# Side-chain substitutions in a minibinder against an Arcobacteraceae helix-turn-helix type 11 domain-containing protein

Target sequence: MEEKYFDLKFLLLEKLNLIEELSFIEAKKEKFESNDIVTSTRILTLIQNGTFTSSELAKKLNISRQAIHKSINNLCSKGYLLLHNEETIKKNKHIYITEKGKELLICRNNVMKKVEKTVKEKIGKDDFLKLKELLKKDWD

Starting minibinder sequence: SKREKRDAQYAIGLLGGLLGTVAYLLSTQPETPESQALRKEVADIMAANDLEKMNADEILAVFREVRAKRRAFAFN

Predicted complex (target, then binder):
Amino acid sequence: MEEKYFDLKFLLLEKLNLIEELSFIEAKKEKFESNDIVTSTRILTLIQNGTFTSSELAKKLNISRQAIHKSINNLCSKGYLLLHNEETIKKNKHIYITEKGKELLICRNNVMKKVEKTVKEKIGKDDFLKLKELLKKDWD
Amino acid sequence: SKREKRDAQYAIGLLGGLLGTVAYLLSTQPETPESQALRKEVADIMAANDLEKMNADEILAVFREVRAKRRAFAFN
């Protein structure tokens, strides 16, 4: 039998397909919108950890201020963020995470813990930790 | 419900990503009866399912079926 060759790109895509499926299955069980759980947390995490303006977010994410404004407005409309003018601050409006936004982040972390548990149970804890270690290394 | 439609639409997107991975895989493999069979099997699965009329759980079942065919081809 001739052995098939599978490059690294295919192997990563194949596992990403699985992780996305598992994440969505778990997210569907939650009260928050599934897409909010699986995709919409990077900005929330930065704000929770002390980033308070759209200009700071644009710098940290290396994207345009227009893109950040669009994302912030969407998150505000869903109740995850609030905008507030501070008289002592002469820059952009301050952005604050709401209690609903904090609950979303907790929910997302729990969903991802369940996904990782499924993978650990299949490949074993030691191999799972090794995989994450390898992925954290610089490859450039 | 609106949530059910959004979930179904998200699941269609996941299936699209999986089909992209199948297309990438096939583009890197020689044309053999086995690779031609995978292409036909996936096409048949997609032709048998009207995604616009399906809920998210039904679309995920299609996702799993396509993924299983790809895995059998790739990894046995």

The site follows a helical stretch of the target, from Lys9 to Lys28, and its flanking residues. It offers aromatic surfaces at Phe6, Phe10 and Phe24, and acidic side chains at Glu14, Glu20 and Glu21. The 76-residue binder meets it mainly through its first and third helices.

All structures and binding effects described here are computed rather than measured, and may be mistaken. Each variant is built from, and compared with, the best design so far, called the parent sequence.

## L14K/L25V/Q29R

With L14K/L25V/Q29R, predicted affinity is much lower. In the parent sequence, Leu14 rests against target Glu20 and Phe24, Leu25 covers target Phe6 and Phe10, and Gln29 hydrogen-bonds to the target backbone at Tyr5. The variant cannot be placed reliably on the target, so its contacts and the share of each substitution are unknown.

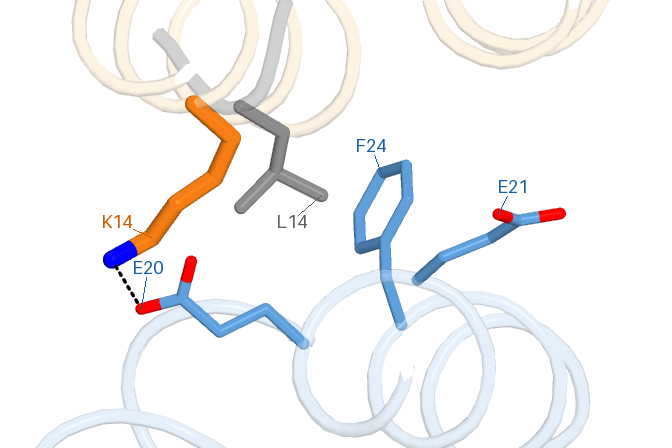
L14K beside target Glu20, Glu21 and Phe24, with the old side chain gray, the new one orange and target residues blue. Only one of the repeated predictions is pictured each time, with dashes for its possible hydrogen bonds; the description keeps to bonds found in a majority of the models.

## G17K/F63W/R67Y

The G17K/F63W/R67Y variant is more likely to bind, by the model, and becomes the parent sequence. Where Gly17 hardly reached the target, lysine forms a salt bridge with Glu20. In the third helix, Trp63 adds target Leu18 to the Asn17 and Glu21 contacts of phenylalanine. Tyr67 lies against target Glu14, giving up arginine's salt bridge and Leu18 contact but removing a positive charge near target Lys15. Any of these changes could contribute.

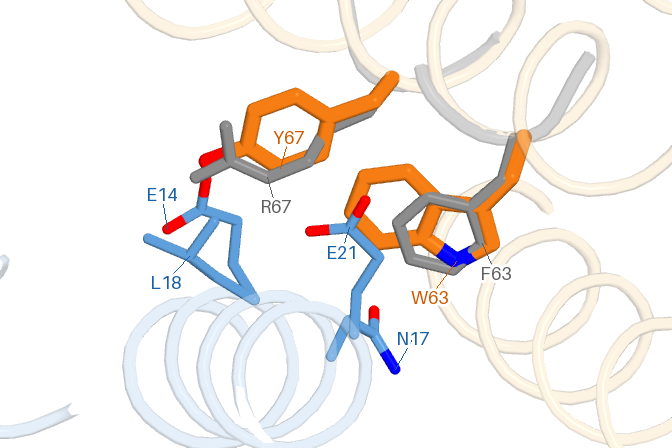
F63W and R67Y with target Glu14, Asn17, Leu18 and Glu21.

## R3Y

R3Y lowers predicted affinity. Arg3, early in the first helix, hydrogen-bonds to target Ser34 and to the loop backbone at Glu30 and Phe32. Tyrosine retains only the packing against Glu33, probably because a single hydroxyl cannot replace the several donors of a guanidinium group.

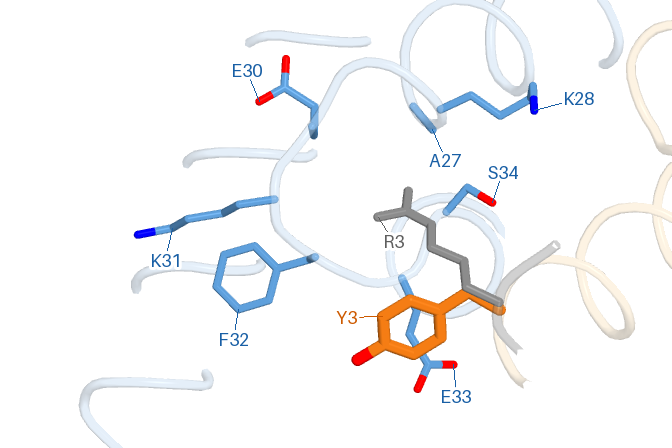
R3Y beside target Ala27, Lys28 and Glu30 through Ser34.

## L60F

Predicted affinity also falls with L60F. Leucine in this third-helix position touches target Phe24 and Lys28, whereas phenylalanine lies against Glu21 and Ile25. The salt bridge from binder Arg64 to Glu21 disappears too. The ring may suit this partly charged surface poorly, leaving the old contacts without offering a polar bond in return.

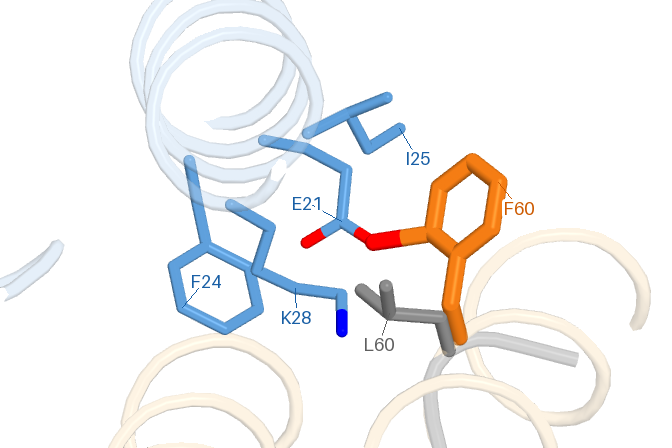
L60F among target Glu21, Phe24, Ile25 and Lys28.

## Y24W/Q29M/F73Y

By the model, Y24W/Q29M/F73Y is far less likely to bind. All the replaced residues hydrogen-bond to the target's N-terminal segment: Tyr24 to Asp7, Gln29 to the Tyr5 backbone, and Phe73, through its own backbone, to Lys4. No dependable arrangement of the complex emerges, leaving the cause unresolved.

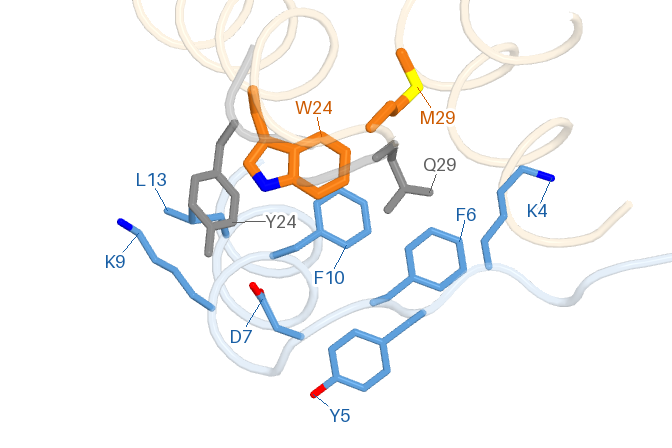
Y24W and Q29M, laid onto the earlier design's pose, with target Lys4 through Asp7, Lys9, Phe10 and Leu13.

## L14F

L14F alone reduces predicted affinity sharply. Phenylalanine touches target Glu20 and Phe24 just as leucine does, while binder Leu18 loses contact with target Asn17. The larger ring may disturb the fit of the first helix, although the contacts hardly explain so large an effect.

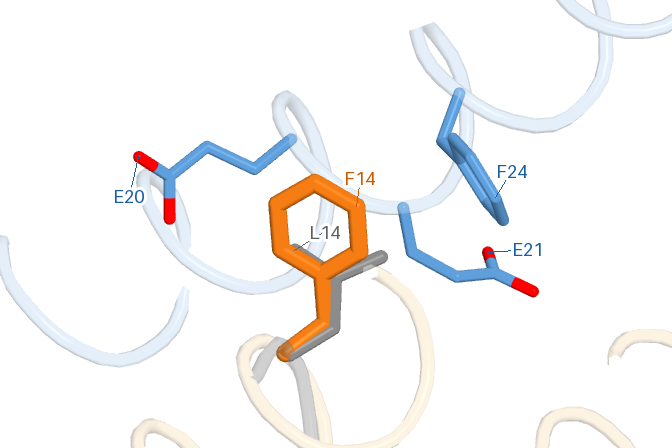
L14F next to target Glu20, Glu21 and Phe24.

## Y24E

For Y24E, predicted affinity is much lower. Tyr24 hydrogen-bonds to target Asp7 and lies against Asp7, Lys9 and Phe10. Glutamate keeps the Phe10 contact and pairs with Lys9, but loses Asp7. Binder Thr21 also parts from target Phe10 and Leu13, and Gln29 loses its hydrogen bond. A new salt bridge seems poor compensation for a residue that may seat this whole end of the helix.

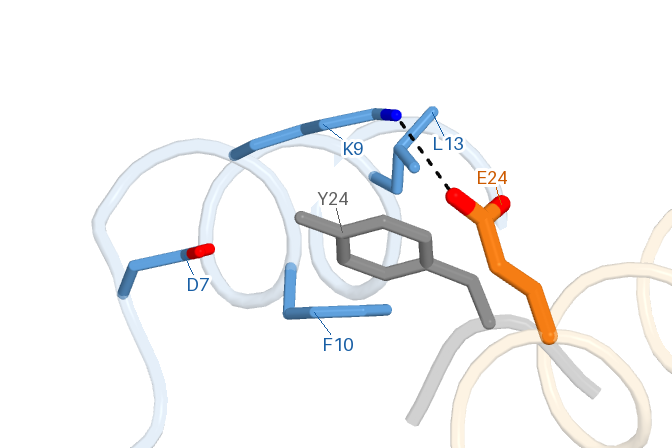
Y24E facing target Asp7, Lys9, Phe10 and Leu13.

## Y24W

On its own, Y24W makes the design much less likely to bind, by the model. Of tyrosine's partners, tryptophan retains only target Phe10. Binder Thr21 again loses target Phe10 and Leu13, and binder Leu18 loses target Asn17. Aromatic character therefore appears insufficient without tyrosine's shape and hydroxyl.

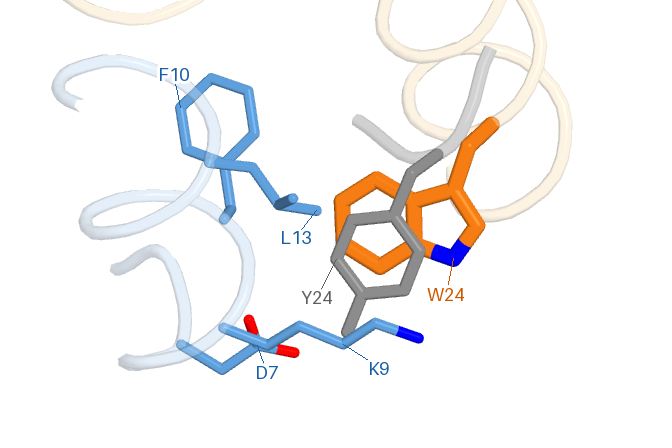
Y24W with target Asp7, Lys9, Phe10 and Leu13.

## L60Q

L60Q raises predicted affinity and is carried into the parent sequence. Glutamine preserves leucine's contact with target Phe24 while hydrogen-bonding to Glu21 and Lys28. An amide both donates and accepts hydrogen bonds, which plausibly suits a position between an acid and a base. The gain comes despite the loss of binder Arg64's salt bridge to Glu21.

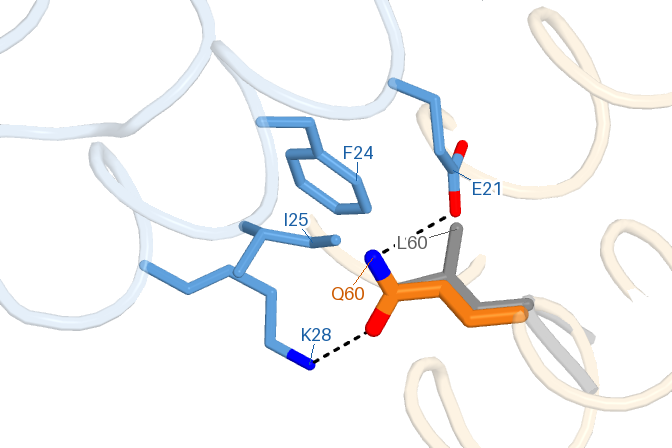
L60Q among target Glu21, Phe24, Ile25 and Lys28.

## F75Y

Predicted affinity is essentially unchanged by F75Y, which is not retained. Neither residue makes a persistent target contact from this position near the binder's C-terminus, so the added hydroxyl apparently has little to act on.

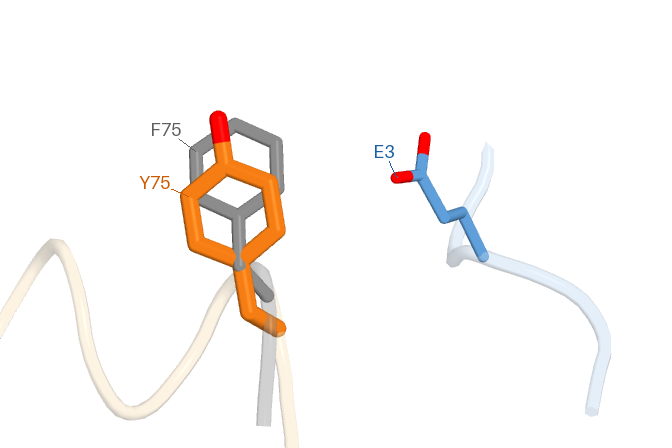
F75Y shown with target Glu3.

## Y10E/L18M/F73M

The combination Y10E/L18M/F73M has much lower predicted affinity. Tyr10 spans target Phe24, Asn35 and Val38, but glutamate reaches only Phe24. Met18 merely grazes target Asn17, against which leucine rested. Met73 keeps the backbone hydrogen bond to target Lys4 but loses phenylalanine's packing on Lys4 and Phe6. Thinner packing is a likely cause, though no single substitution can be blamed.

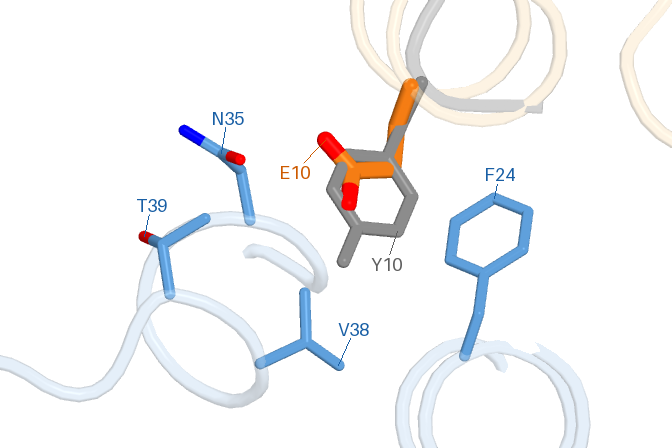
Y10E near target Phe24, Asn35, Val38 and Thr39.

## L25N/Y67V/R71K

The model rates L25N/Y67V/R71K as less likely to bind. Asn25 keeps target Phe10 but loses leucine's contact with Phe6, and the short Val67 no longer reaches target Glu14. Neither arginine nor lysine at 71 engages the target consistently. Reduced coverage at 25 and 67 may account for the decline.

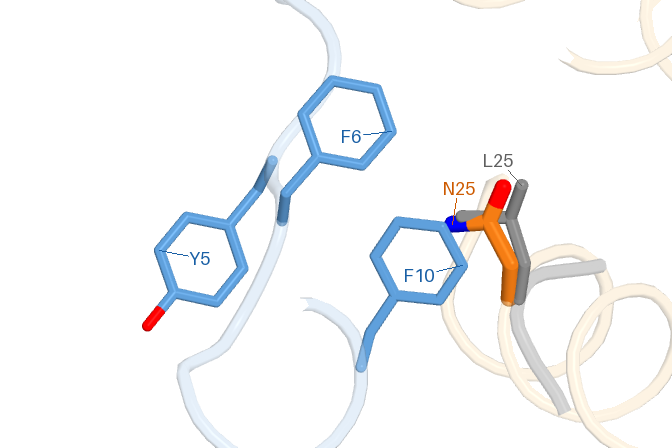
L25N beside target Tyr5, Phe6 and Phe10.

## Y10I/L25F/R70F

Predicted affinity is higher with Y10I/L25F/R70F, which becomes the parent sequence. Ile10 keeps target Phe24 and Asn35 and exchanges Val38 for Ser34. Phe25 adds target Lys4 to leucine's Phe6 and Phe10 contacts. Phe70 stays against target Phe10 but gives up arginine's salt bridge to Glu14, and binder Phe75 now settles on Phe6 and Phe10. The resulting aromatic cluster may explain the gain, but the substitutions are not tested separately.

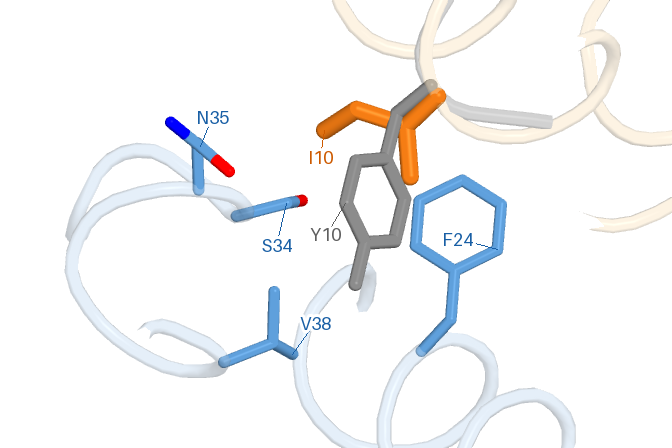
Y10I with target Phe24, Ser34, Asn35 and Val38.

## I10L/E34R/Q60L

With I10L/E34R/Q60L, predicted affinity drops. Leu10 has the same partners as isoleucine. In the second helix, Arg34 turns a like-charge approach to target Glu2 into a salt bridge, but brings positive charge near target Lys4. Leu60 forfeits the hydrogen bonds to target Glu21 and Lys28, although Arg64 regains its salt bridge. The result agrees with the earlier preference for glutamine without isolating it.

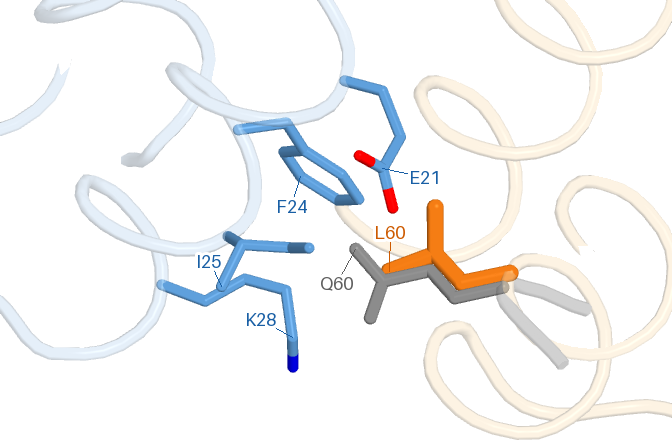
Q60L among target Glu21, Phe24, Ile25 and Lys28.

## R3K/L14M/Y24P

R3K/L14M/Y24P is far less likely to bind, according to the model. Lys3 only brushes the target loop, losing arginine's hydrogen bonds to Ser34 and the backbone of Ala27, Glu30 and Phe32. Met14 retains target Glu20 and Phe24. Pro24 holds none of tyrosine's contacts and, lacking a backbone NH, may distort the helix. The changes at 3 and 24 are both plausible causes.

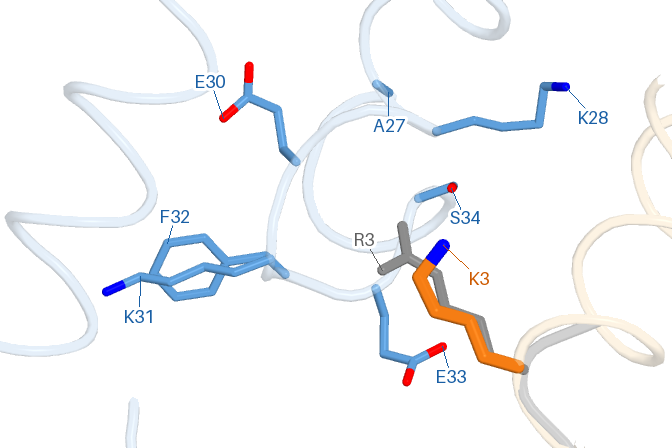
R3K beside target Ala27, Lys28 and Glu30 through Ser34.

## R3E

R3E gives much lower predicted affinity. Glutamate makes none of arginine's hydrogen bonds and only skims target Glu33, while binder Asp7 and Ile10 both lose target Ser34. A carboxylate cannot donate hydrogen bonds to backbone carbonyls and is probably repelled by this acidic loop.

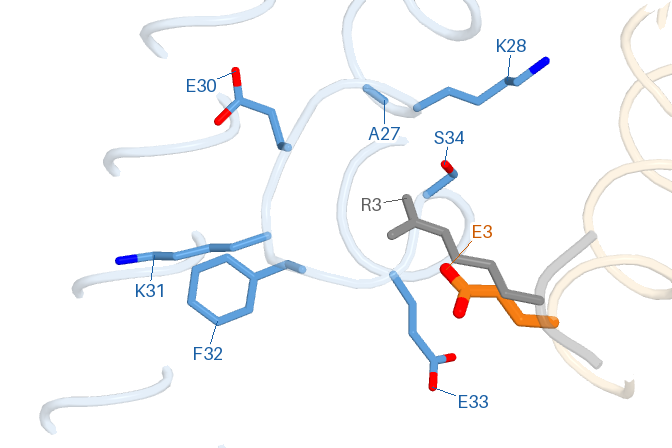
R3E beside target Ala27, Lys28 and Glu30 through Ser34.

## The final design and the target's preferences

The best design carries Y10I/G17K/L25F/L60Q/F63W/R67Y/R70F. Its predicted affinity is much higher than that of the starting design, and its interface is modelled with confidence.

Final sequence: SKREKRDAQIAIGLLGKLLGTVAYFLSTQPETPESQALRKEVADIMAANDLEKMNADEIQAVWREVYAKFRAFAFN

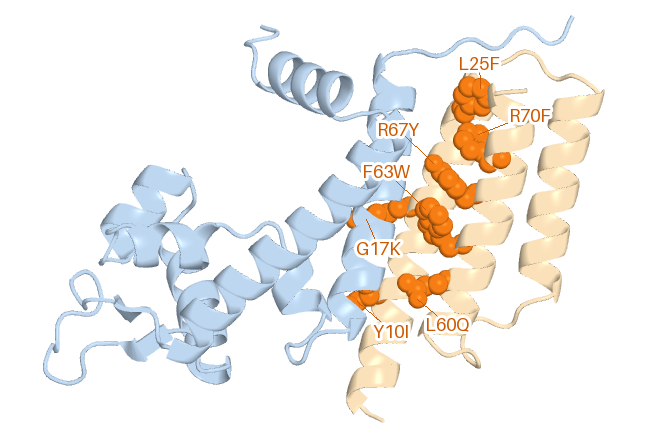
The whole final complex, with the target pale blue, the binder pale orange and side chains that differ from the start as orange spheres.

The predictions favor keeping three residues of the binder's first helix: Arg3 to donate hydrogen bonds to the target loop and Ser34, Leu14 to fit against target Glu20 and Phe24, and Tyr24 to bond to target Asp7 while covering Lys9 and Phe10. In the third helix, they favor glutamine at 60, bridging target Glu21 and Lys28.

With less certainty, because these residues arrive in groups, they favor isoleucine at 10 against target Phe24, lysine at 17 opposite target Glu20, phenylalanines at 25 and 70 around target Phe10, and Trp63 and Tyr67 over target Leu18.

They argue against tyrosine or glutamate at 3, phenylalanine at 14 or 60, and glutamate or tryptophan at 24. At these positions, shape and well-placed hydrogen bonds appear to matter more than added bulk or an extra salt bridge.